An antibody against a bacterial pyrophosphokinase

How do you bind a surface on which acidic and basic side chains lie side by side, among exposed backbone and patches of hydrocarbon? A charge that suits one neighbour may repel the next, and any polar group that gets buried needs a partner to replace the water it loses. That is the problem posed by our site on bacterial 2-amino-4-hydroxy-6-hydroxymethyldihydropteridine pyrophosphokinase, an enzyme of folate synthesis.

Here is the target: MPSFPTPTDPKARFVSTSSTSNTHHTSENAILIAFGANLPTDQYGAPAQTLKAALEHLAKDGDVLVDCVSSFYETAPVPVSDQPWYVNGVARLSTDLSAHDLLSRLHDVESEFGRVRRERNAARVIDLDLVAYGRELIAEDGGIQVPHPRMAERAFVLLPLRDVAPGWVHPVLNRSVEDLISDLPSDQQIRQQADR

And here is the starting antibody, a pair of heavy and light variable domains: VH: EVQLVESGGGLVQPGGSLRLSCAASGFTFSSYEMHWVRQAPGKGLEWVSAISAIRGLTYYADSVKGRFTISRDNSKNTLYLQMNSLRAEDTAVYYCARAEDIFPSRWGGFDVWGQGTLVTVSS VL: DIQMTQSPSSLSASVGDRVTITCQASQDIRYYVNWYQQKPGKAPKLLIYDASSLETGVPSRFSGSGSGTDFTFTISSLQPEDIATYYCQQSEYLPLTFGQGTKVEIK

Predicted structure:
Amino acid sequence: MPSFPTPTDPKARFVSTSSTSNTHHTSENAILIAFGANLPTDQYGAPAQTLKAALEHLAKDGDVLVDCVSSFYETAPVPVSDQPWYVNGVARLSTDLSAHDLLSRLHDVESEFGRVRRERNAARVIDLDLVAYGRELIAEDGGIQVPHPRMAERAFVLLPLRDVAPGWVHPVLNRSVEDLISDLPSDQQIRQQADR
Amino acid sequence: EVQLVESGGGLVQPGGSLRLSCAASGFTFSSYEMHWVRQAPGKGLEWVSAISAIRGLTYYADSVKGRFTISRDNSKNTLYLQMNSLRAEDTAVYYCARAEDIFPSRWGGFDVWGQGTLVTVSS
Amino acid sequence: DIQMTQSPSSLSASVGDRVTITCQASQDIRYYVNWYQQKPGKAPKLLIYDASSLETGVPSRFSGSGSGTDFTFTISSLQPEDIATYYCQQSEYLPLTFGQGTKVEIK
């Protein structure tokens, strides 16, 4: 067999990994991003394909690894509108970038994908946002809020978060992702997208 | 119809306290992040405080942190602002505002506002 | 704090004129800018959210554009009822911050 193990193999970096330790402990240190899209692109097609391409682009330089990607979920637009339903998910990452540098990288990816010319600018091609950075609490004046200020309010973050970090505990609320999901209001319309 | 109505404003001396209330109607109050925004006479708008819909997480502008407390009672559809250690620079019309919950925004624009209640802090 | 700098601070235009107001953020806020209209003695009213999305019930003569740090609000044909002060507001970072306002008057 001619293959040699390498810790920097880009293809191996997209393979989902889990610690052999307690998932609760591994999940508490998770670096988590949320992603969403509701419009097709000429270059990548449907929203799910565009999101996969964005995650590949995020990881292309080897300083950010995508360890695990959730199932994709469909959510109704809020406020109610004629826009297509959103495709949402969460990814767990490994990186030495700080929370600030990672967020800057996420914005760069959004900008590069948003540079595709469109007749209207009302809808977004993709959205990427930092949900949690381990157990860090960041509340700098004029800066990022970490964890994401709305994450614990939203089924479209919590359900896919459970897929990639089932033992995750909110660092301010001290509640598990399962507990947070269990008391969400029933009126948040969400469904898991069929396999792919 | 969707409505927010503030009350509790008035004249108070420096160092005093006031409690503002905002009565909500015509929408599911418990589903919305709520804010206080103020406007000094003849001046622009200044964000004061926010409280999350479900989890009750609170946020404050530095100018009021430690002196003001935002709270809500979802069973009464009411938002509150307890203002302590009031200063002359707190003189303003205080608006309660409902934030839009639009994916993926970290914070929303304010799609519903009350009429405002005037707080005057003067010796 | 993110400084939101509006330009101009005031303007005077004729009915039917195209009016343009700019807003510059002191750092990249992506497209999370909202625009409000405030008439004297009244609460602000949301016109545009997320840089370019028109709020329900707002006339189509109002529009917004921009991303990053530079944002534009446009009234395509000024009407007498558009006399007001207009504010931009960023909603990406705390504290949420407003521009200083642009007073629009009819000549």
């Amino acid at each position: 067999m001619p293959s040699f193990p390498t810790p920097t193999d880009p293809k191996a970096r997209f393979v989902s990994t889990s610690s052999t330790s307690n998932t609760h402990h591994t999940s508490e240190n998770a670096i988590l991003i949320a992603f969403g899209a509701n419009l097709p692109t000429d270059q990548y097609g449907a929203p799910a394909q565009t999101l996969k391409a964005a995650l590949e682009h995020l990881a292309k330089d080897g300083d950010v690894l995508v360890d695990c990607v959730s199932s994709f979920y469909e959510t109704a637009p809020v406020p109610v509108s004629d826009q297509p339903w959103y495709v949402n998910g969460v990814a767990r990452l490994s990186t030495d970038l700080s929370a600030h540098d990672l967020l800057s990288r996420l914005h760069d990816v959004e900008s590069e994908f948003g540079r595709v010319r469109r007749e209207r600018n009302a809808a977004r091609v993709i959205d990427l946002d930092l949900v949690a950075y381990g157990r860090e609490l960041i509340a700098e004046d004029g800066g990022i809020q970490v964890p994401h200020p709305r994450m614990a309010e939203r089924a479209f973050v919590l359900l896919p978060l459970r897929d990639v970090a089932p033992g995750w505990v909110h660092p301010v609320l001290n509640r598990s992702v399962e507990d947070l999901i269990s008391d969400l209001p029933s009126d948040q319309q969400i469904r898991q997208q069929a396999d792919r | 119809e969707v409505q927010l109505v503030e009350s509790g404003g008035g004249l108070v001396q420096p160092g005093g306290s006031l409690r503002l209330s905002c009565a909500a109607s015509g929408f599911t109050f418990s589903s919305y992040e709520m804010h206080w925004v103020r406007q000094a006479p003849g001046k622009g708008l200044e964000w004061v405080s926010a409280i999350s819909a479900i989890r009750g997480l609170t946020y404050y502008a530095d100018s009021v942190k430690g002196r003001f407390t935002i709270s809500r009672d979802n069973s009464k559809n009411t938002l509150y602002l307890q203002m302590n250690s009031l200063r002359a620079e707190d003189t303003a019309v205080y608006y309660c505002a409902r934030a839009e919950d639009i994916f993926p925004s970290r914070w929303g624009g304010f799609d519903v506002w009350g009429q405002g209640t005037l707080v005057t802090v003067s010796s | 704090d993110i400084q939101m700098t509006q330009s101009p601070s005031s303007l005077s235009a004729s009915v039917g004129d195209r009016v343009t107001i700019t807003c510059q953020a002191s750092q990249d806020i992506r497209y999370y800018v909202n625009w409000y209209q405030q008439k004297p003695g009244k609460a602000p009213k949301l016109l545009i959210y997320d840089a370019s999305s028109l709020e329900t019930g707002v006339p189509s003569r109002f529009s917004g554009s921009g991303s990053g740090t530079d944002f534009t609000f446009t009234i395509s044909s000024l009407q007498p009822e558009d006399i007001a002060t207009y504010y931009c507001q960023q909603s990406e970072y705390l504290p949420l911050t407003f521009g200083q306002g642009t007073k629009v008057e009819i000549k």

Every structure and outcome we will look at is a computed prediction, and none has been tested by experiment. Numbering runs sequentially along each chain. Antibody residues are labelled heavy or light, and all others belong to the target. Each mutant is made from the best design so far, which we call the parent, and is compared with it.

Mutant 1. We begin with heavy serine 105 to threonine, in CDR-H3, and light tyrosine 32 to serine, in CDR-L1. Predicted affinity is higher. Heavy Ser105 offered a backbone hydrogen bond to Arg150, whereas the threonine lies against Asp129 and His148, hydrogen bonding to both. Heavy Arg106, meanwhile, gives up its salt bridge to Asp129. Light Tyr32 only grazed Arg124 and Asp127, and the serine still grazes Arg124. A hydroxyl is a natural partner for aspartate, but this mutant cannot tell us which replacement is responsible. Both go into the new parent.

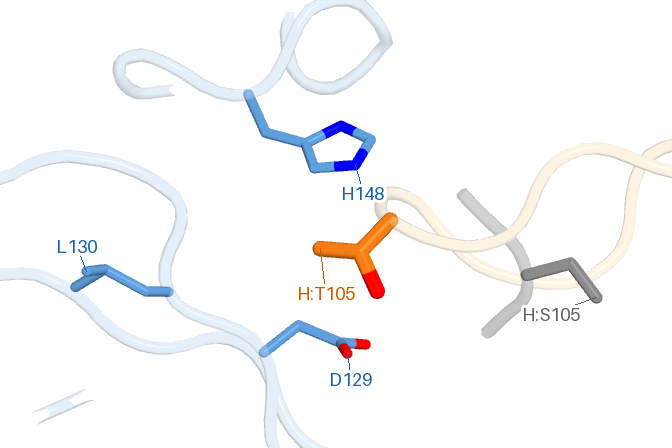
Heavy serine 105 to threonine near Asp129 and His148, with the old binder laid onto the new pose; in the close-ups the old side chain is gray, the new one orange and target residues blue. Throughout, dashed lines are the polar contacts of just the one model drawn; some don't hold up in repeat predictions, and the text doesn't count them.

Mutant 2. Next come light tyrosine 31 to histidine, in CDR-L1, with light aspartate 50 to tyrosine and light serine 52 to tyrosine, in CDR-L2. This mutant ranks lower. In the parent, light Tyr31 rests against Arg124, light Asp50 forms a salt bridge with it, and light Ser52 hydrogen bonds to the backbone of Ala122. All of that goes, and the new rings merely brush the target. Leaving Arg124 without these partners is a plausible cost, and we keep the parent.

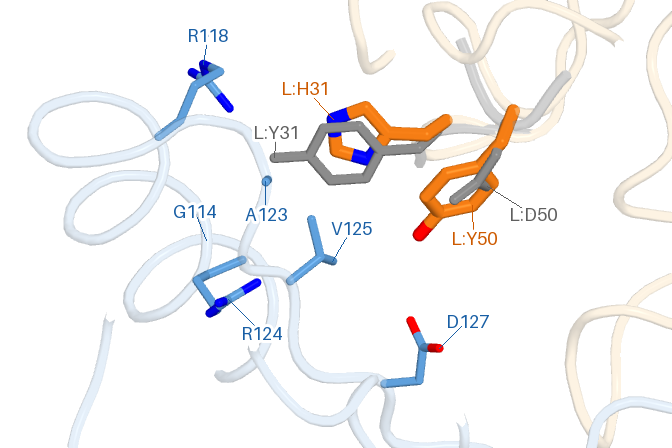
Light tyrosine 31 to histidine and light aspartate 50 to tyrosine, with Arg118, Arg124, Val125 and Asp127.

Mutant 3. Now take heavy isoleucine 54 to tryptophan and heavy arginine 55 to histidine, in CDR-H2, with light tyrosine 93 to histidine, in CDR-L3. The combination is predicted to be severely damaging. The complex cannot be placed reliably, so we can only ask what the old residues did. Heavy Ile54 fits against Glu153 and Pro185. Heavy Arg55 reaches along Leu173, hydrogen bonds to the backbone of Ala152 and Leu180, and pairs with Asp183. Light Tyr93 covers Gly142 and Gly143. Histidine lacks arginine's reach and dependable charge, but any of these replacements could be at fault, and none is kept.

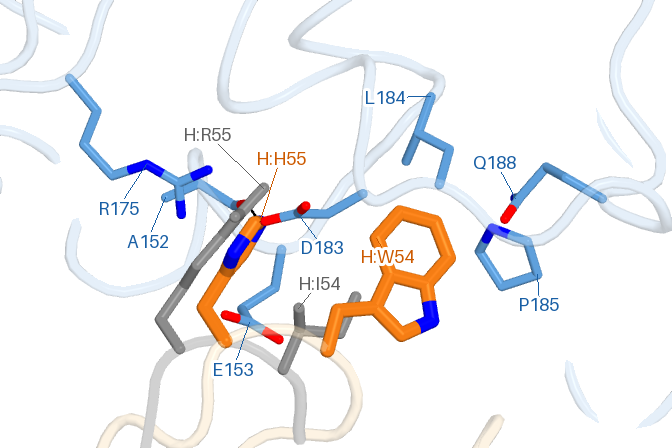
Heavy arginine 55 to histidine and heavy isoleucine 54 to tryptophan, with Ala152, Glu153, Asp183 and Pro185.

Mutant 4. Here we have heavy serine 52 to isoleucine and heavy leucine 57 to isoleucine, in CDR-H2, plus light tyrosine 49 to glutamate, in the framework. Predicted affinity is about the same. Heavy Ile52 still touches Glu153 but cannot make the serine's hydrogen bond, which suggests that bond is dispensable. Heavy position 57 skims Pro149 and Leu173 with either side chain, and light position 49 loses only a glancing contact with Gln83. The parent stays.

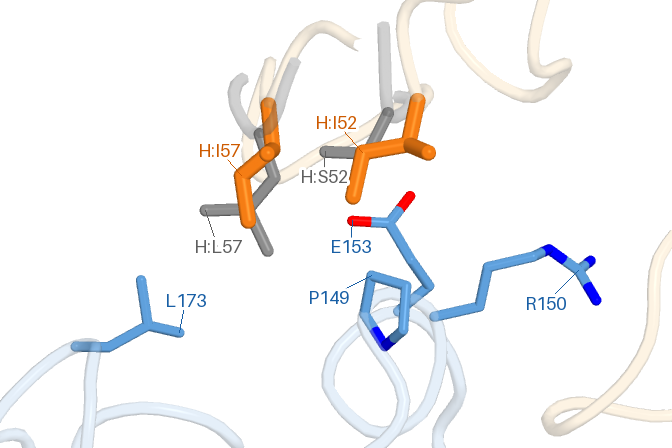
Heavy serine 52 to isoleucine and heavy leucine 57 to isoleucine, with Pro149, Glu153 and Leu173.

Mutant 5. With light leucine 94 to tyrosine, in CDR-L3, the antibody is predicted to bind more tightly. The leucine contributed a backbone hydrogen bond to Gly142. Tyrosine preserves it, lays its ring against Pro149 and hydrogen bonds to Arg150. Aromatic rings pair well with proline, and this added contact probably helps, although heavy-chain contacts shift as well. This becomes the parent.

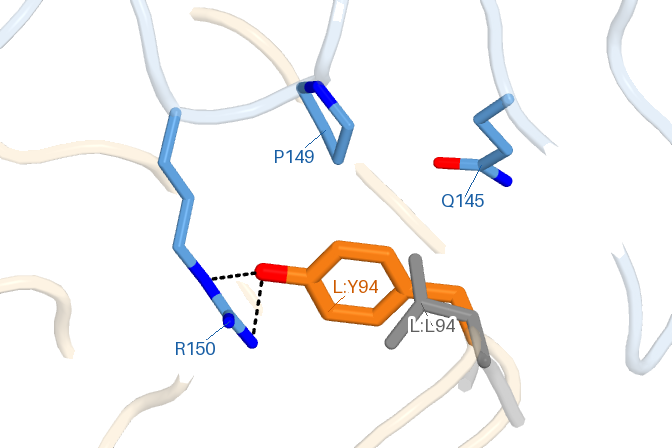
Light leucine 94 to tyrosine, with Gln145, Pro149 and Arg150.

Mutant 6. Light serine 32 to tyrosine restores the starting residue in CDR-L1, and predicted affinity is lower. The serine hardly meets Arg124, and the tyrosine hardly meets Asp127, so direct contacts explain little. Nearby, light Arg30 loses a hydrogen bond to the backbone of Leu128 while light Tyr31 gains one to Asp127. Perhaps the smaller residue lets its neighbours settle better. We keep the serine, which now has support independent of heavy position 105.

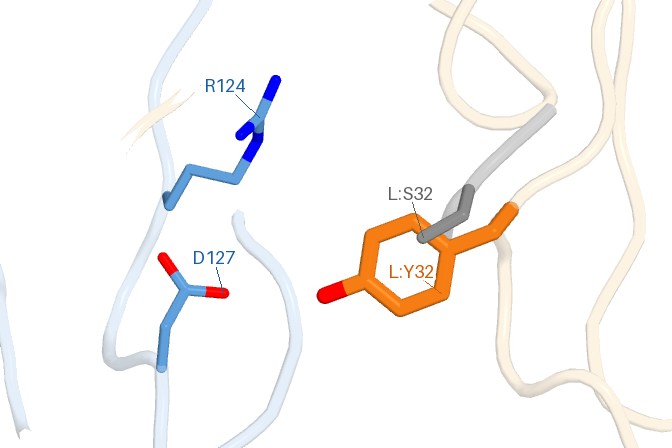
Light serine 32 to tyrosine, with Arg124 and Asp127.

Mutant 7. Light serine 53 to asparagine, in CDR-L2, is predicted to be tolerated, with no real change in rank. The serine has no persistent contact, and the asparagine only just reaches Gln83. That fits an exchange of small polar residues at the rim of the interface, and the parent is unchanged.

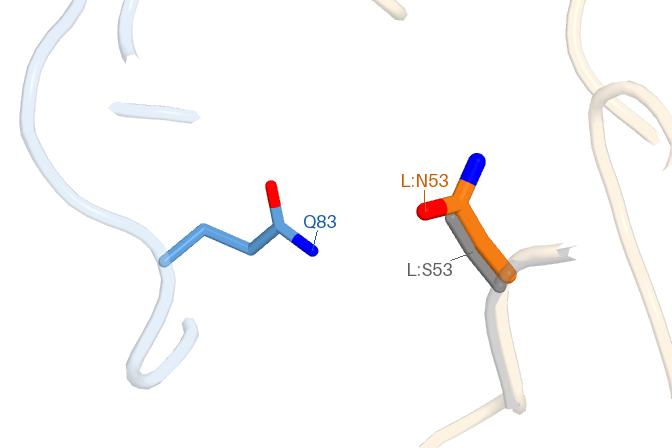
Light serine 53 to asparagine, with Gln83.

Mutant 8. Consider heavy serine 31 to histidine, in CDR-H1, with heavy arginine 98 to methionine and heavy aspartate 101 to phenylalanine, in CDR-H3. The mutant ranks about level with the parent. Heavy His31 retains the serine's hydrogen bond to Asp187 and adds contact with Val78, while heavy position 98 loses a faint touch on Pro79. Heavy Phe101 trades a salt bridge with Arg154 for contact with Arg150. Aromatic rings can be good partners for arginine, so gains and losses may cancel. None of these is carried forward.

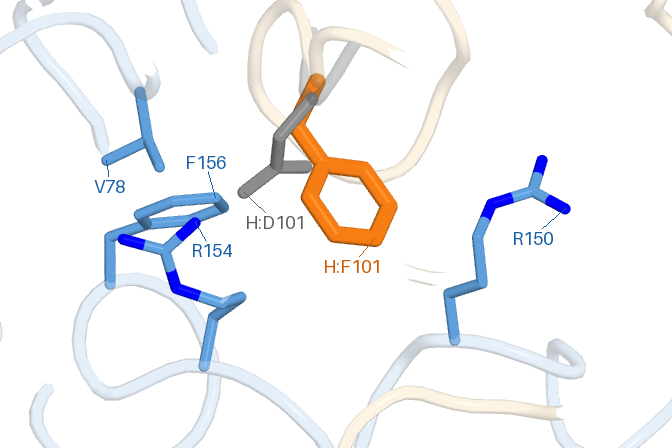
Heavy aspartate 101 to phenylalanine, with Arg150, Arg154 and Phe156.

Mutant 9. We turn to heavy phenylalanine 103 to isoleucine and heavy threonine 105 to serine, in CDR-H3, with light tyrosine 31 to tryptophan, in CDR-L1. Together they are predicted to be advantageous. Heavy position 103 exchanges Asn88 and Phe156 for Tyr86. Heavy Ser105 hydrogen bonds to Asp127 as well as Asp129, which the threonine already reached. Where light Tyr31 met Arg124, the broader tryptophan also spans Glu110 and Ala123 and hydrogen bonds to the backbone of Ala122. We cannot divide the credit, and all three enter the new parent.

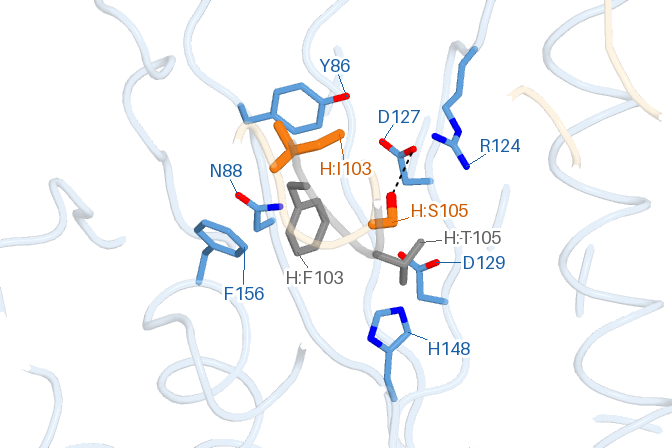
Heavy phenylalanine 103 to isoleucine and heavy threonine 105 to serine, with Tyr86, Asn88, Asp127, Asp129 and Phe156.

Mutant 10. This one combines heavy arginine 106 to proline, in CDR-H3, light serine 32 to valine, in CDR-L1, and light tyrosine 94 to glutamate, in CDR-L3. It is predicted to bind far more weakly. Heavy Arg106 paired with Asp127 and hydrogen bonded to Tyr86; proline offers only a backbone bond to Arg150, and neighbouring heavy Ser105 loses its bonds to the aspartates. Light Glu94 keeps Gly142 and finds Gln145 but leaves Pro149, and light Val32 makes no lasting contact. Losing the charge and losing the ring may both matter. We stay with the parent.

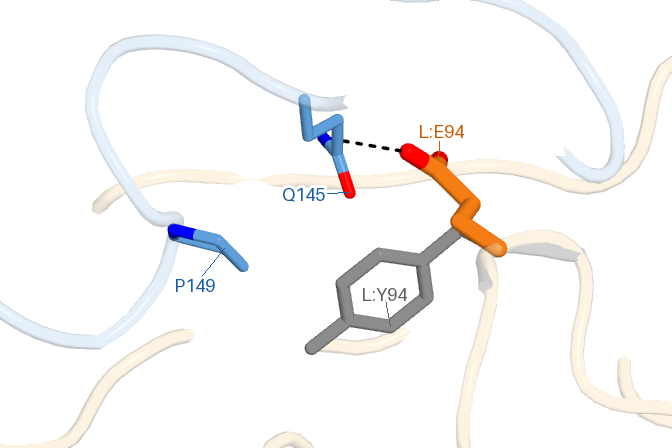
Light tyrosine 94 to glutamate, with Gln145 and Pro149.

Mutant 11. Now we make heavy serine 31 to lysine, in CDR-H1, with light tyrosine 93 to glutamine and light tyrosine 94 to arginine, in CDR-L3. The mutant ranks far lower, and its modelled position is too uncertain to interpret. In the parent, heavy Ser31 makes a backbone hydrogen bond to Arg154, light Tyr93 covers Gly142 through Ile144, and light Tyr94 meets Pro149. Both rings are removed, and the added positive charges may sit poorly near Arg150 and Arg154. The mutant is set aside.

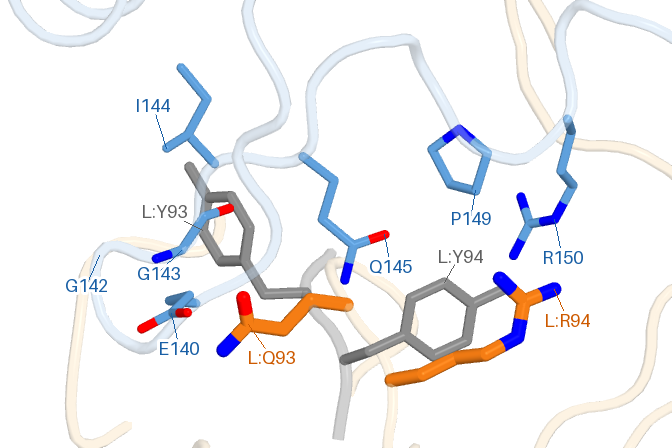
Light tyrosine 94 to arginine and light tyrosine 93 to glutamine, with Gly142, Gly143, Ile144, Pro149 and Arg150.

Mutant 12. Take light tyrosine 93 to glutamine by itself, and predicted affinity is much lower. The ring's contact with Gly142, Gly143 and Ile144 gives way to a faint touch on Glu140 and Gln145. Light Ile2, light Gln27 and light Tyr94 all lose their hold on Gly142 too. Glycines leave backbone exposed for a flat ring to lie on, and the tyrosine seems to steady this whole corner. This replacement could by itself account for the previous result, and the parent keeps its tyrosine.

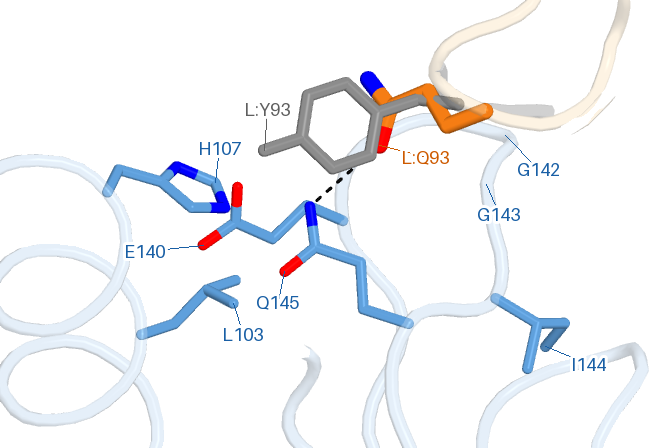
Light tyrosine 93 to glutamine, with Glu140, Gly142, Gly143, Ile144 and Gln145.

Mutant 13. Heavy arginine 106 to glutamine, in CDR-H3, comes with light arginine 30 to tryptophan, in CDR-L1. The pair is predicted to be highly damaging. Heavy Gln106 loses Asp127 and Tyr86, leaving a backbone bond to Arg150. Light Trp30 holds on to His107 but cannot replace the salt bridges to Glu110 and Asp129. Both arginines lie near Arg124, yet relieving that repulsion apparently does not repay leaving the acids unpaired. We cannot say which loss costs more, and both arginines stay.

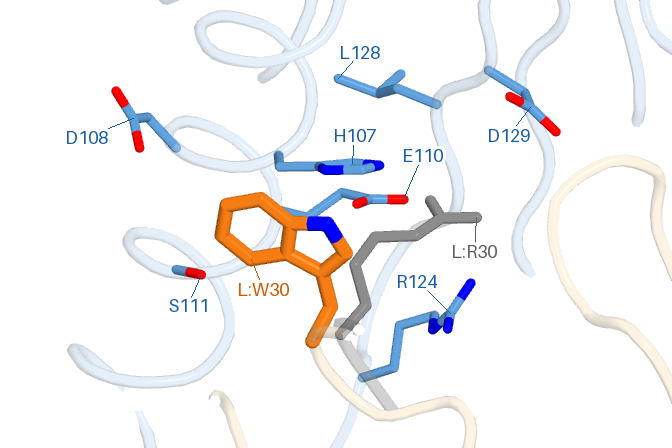
Light arginine 30 to tryptophan, with His107, Glu110, Arg124 and Asp129.

Mutant 14. For heavy serine 105 to tyrosine, in CDR-H3, predicted affinity is essentially unchanged. The serine's hydrogen bonds to Asp127 and Asp129 disappear, the tyrosine only skims Asp127, and heavy Pro104 gains contact with Tyr86. The contacts do not readily explain so little effect, and they caution us against treating a small hydroxyl residue here as essential. The parent stands.

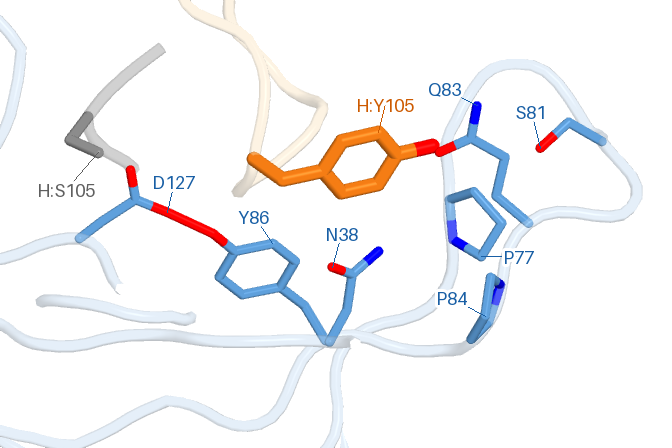
Heavy serine 105 to tyrosine near Gln83, Tyr86 and Asp127, with the old binder laid onto the new pose.

Mutant 15. With heavy tyrosine 59 to alanine, in CDR-H2, and light tyrosine 93 to isoleucine, in CDR-L3, the antibody is predicted to bind more weakly. Heavy Ala59 no longer reaches Pro149. Light Ile93 touches Gly143 and Gln145 but loses Gly142 and Ile144. The drop is milder than with glutamine, perhaps because isoleucine preserves some packing, though the heavy replacement clouds the comparison. Neither is kept.

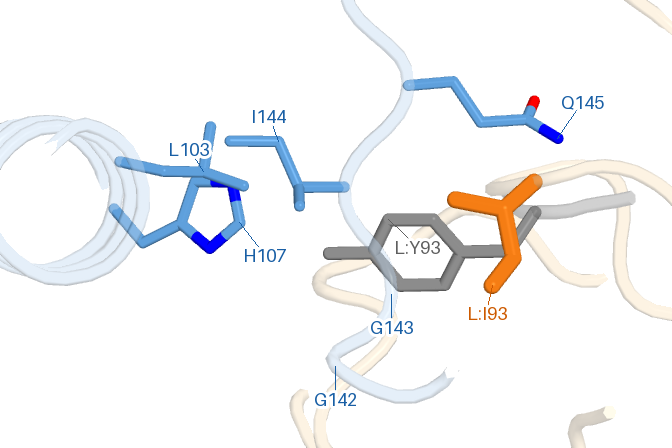
Light tyrosine 93 to isoleucine, with Gly142, Gly143, Ile144 and Gln145.

The best design is therefore mutant 9, which ranks far higher than the start and has a confidently predicted interface. It carries heavy Ile103, light Trp31, light Ser32 and light Tyr94, with heavy position 105 back at serine.

Here is its sequence: VH: EVQLVESGGGLVQPGGSLRLSCAASGFTFSSYEMHWVRQAPGKGLEWVSAISAIRGLTYYADSVKGRFTISRDNSKNTLYLQMNSLRAEDTAVYYCARAEDIIPSRWGGFDVWGQGTLVTVSS VL: DIQMTQSPSSLSASVGDRVTITCQASQDIRWSVNWYQQKPGKAPKLLIYDASSLETGVPSRFSGSGSGTDFTFTISSLQPEDIATYYCQQSEYYPLTFGQGTKVEIK

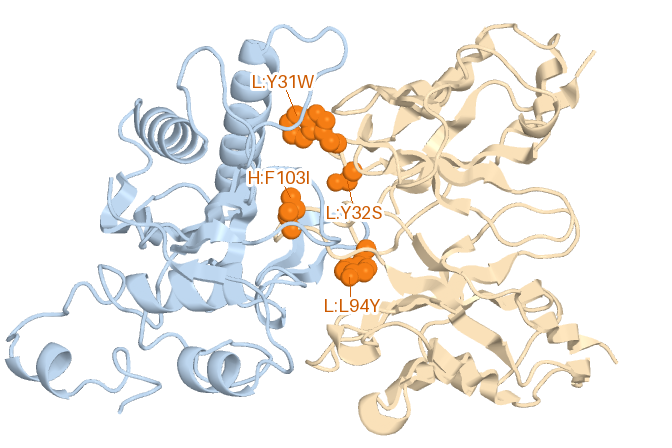
The whole final complex, with the target pale blue, the binder pale orange and side chains that differ from the start as orange spheres.

So what does this target want? Most clearly, the predictions favor tyrosine at light 93, over the glycine-rich stretch, tyrosine at light 94, against Pro149, and serine over tyrosine at light 32. From replacements made in groups, and so with less certainty, they favor arginines at light 30 and heavy 106 for Glu110, Asp127 and Asp129, and a broad ring at light 31 with aspartate at light 50 for Arg124. The same caution applies to heavy Ile103 at Tyr86, heavy Tyr59 at Pro149, and heavy Ile54 and Arg55 around Glu153 and Asp183.

Heavy positions 52, 57, 101 and 105 and light positions 49 and 53 appear more forgiving. What the predictions advise against is trading the CDR-L3 rings for flexible polar side chains, or stripping away the charged partners of the acidic patch and Arg124.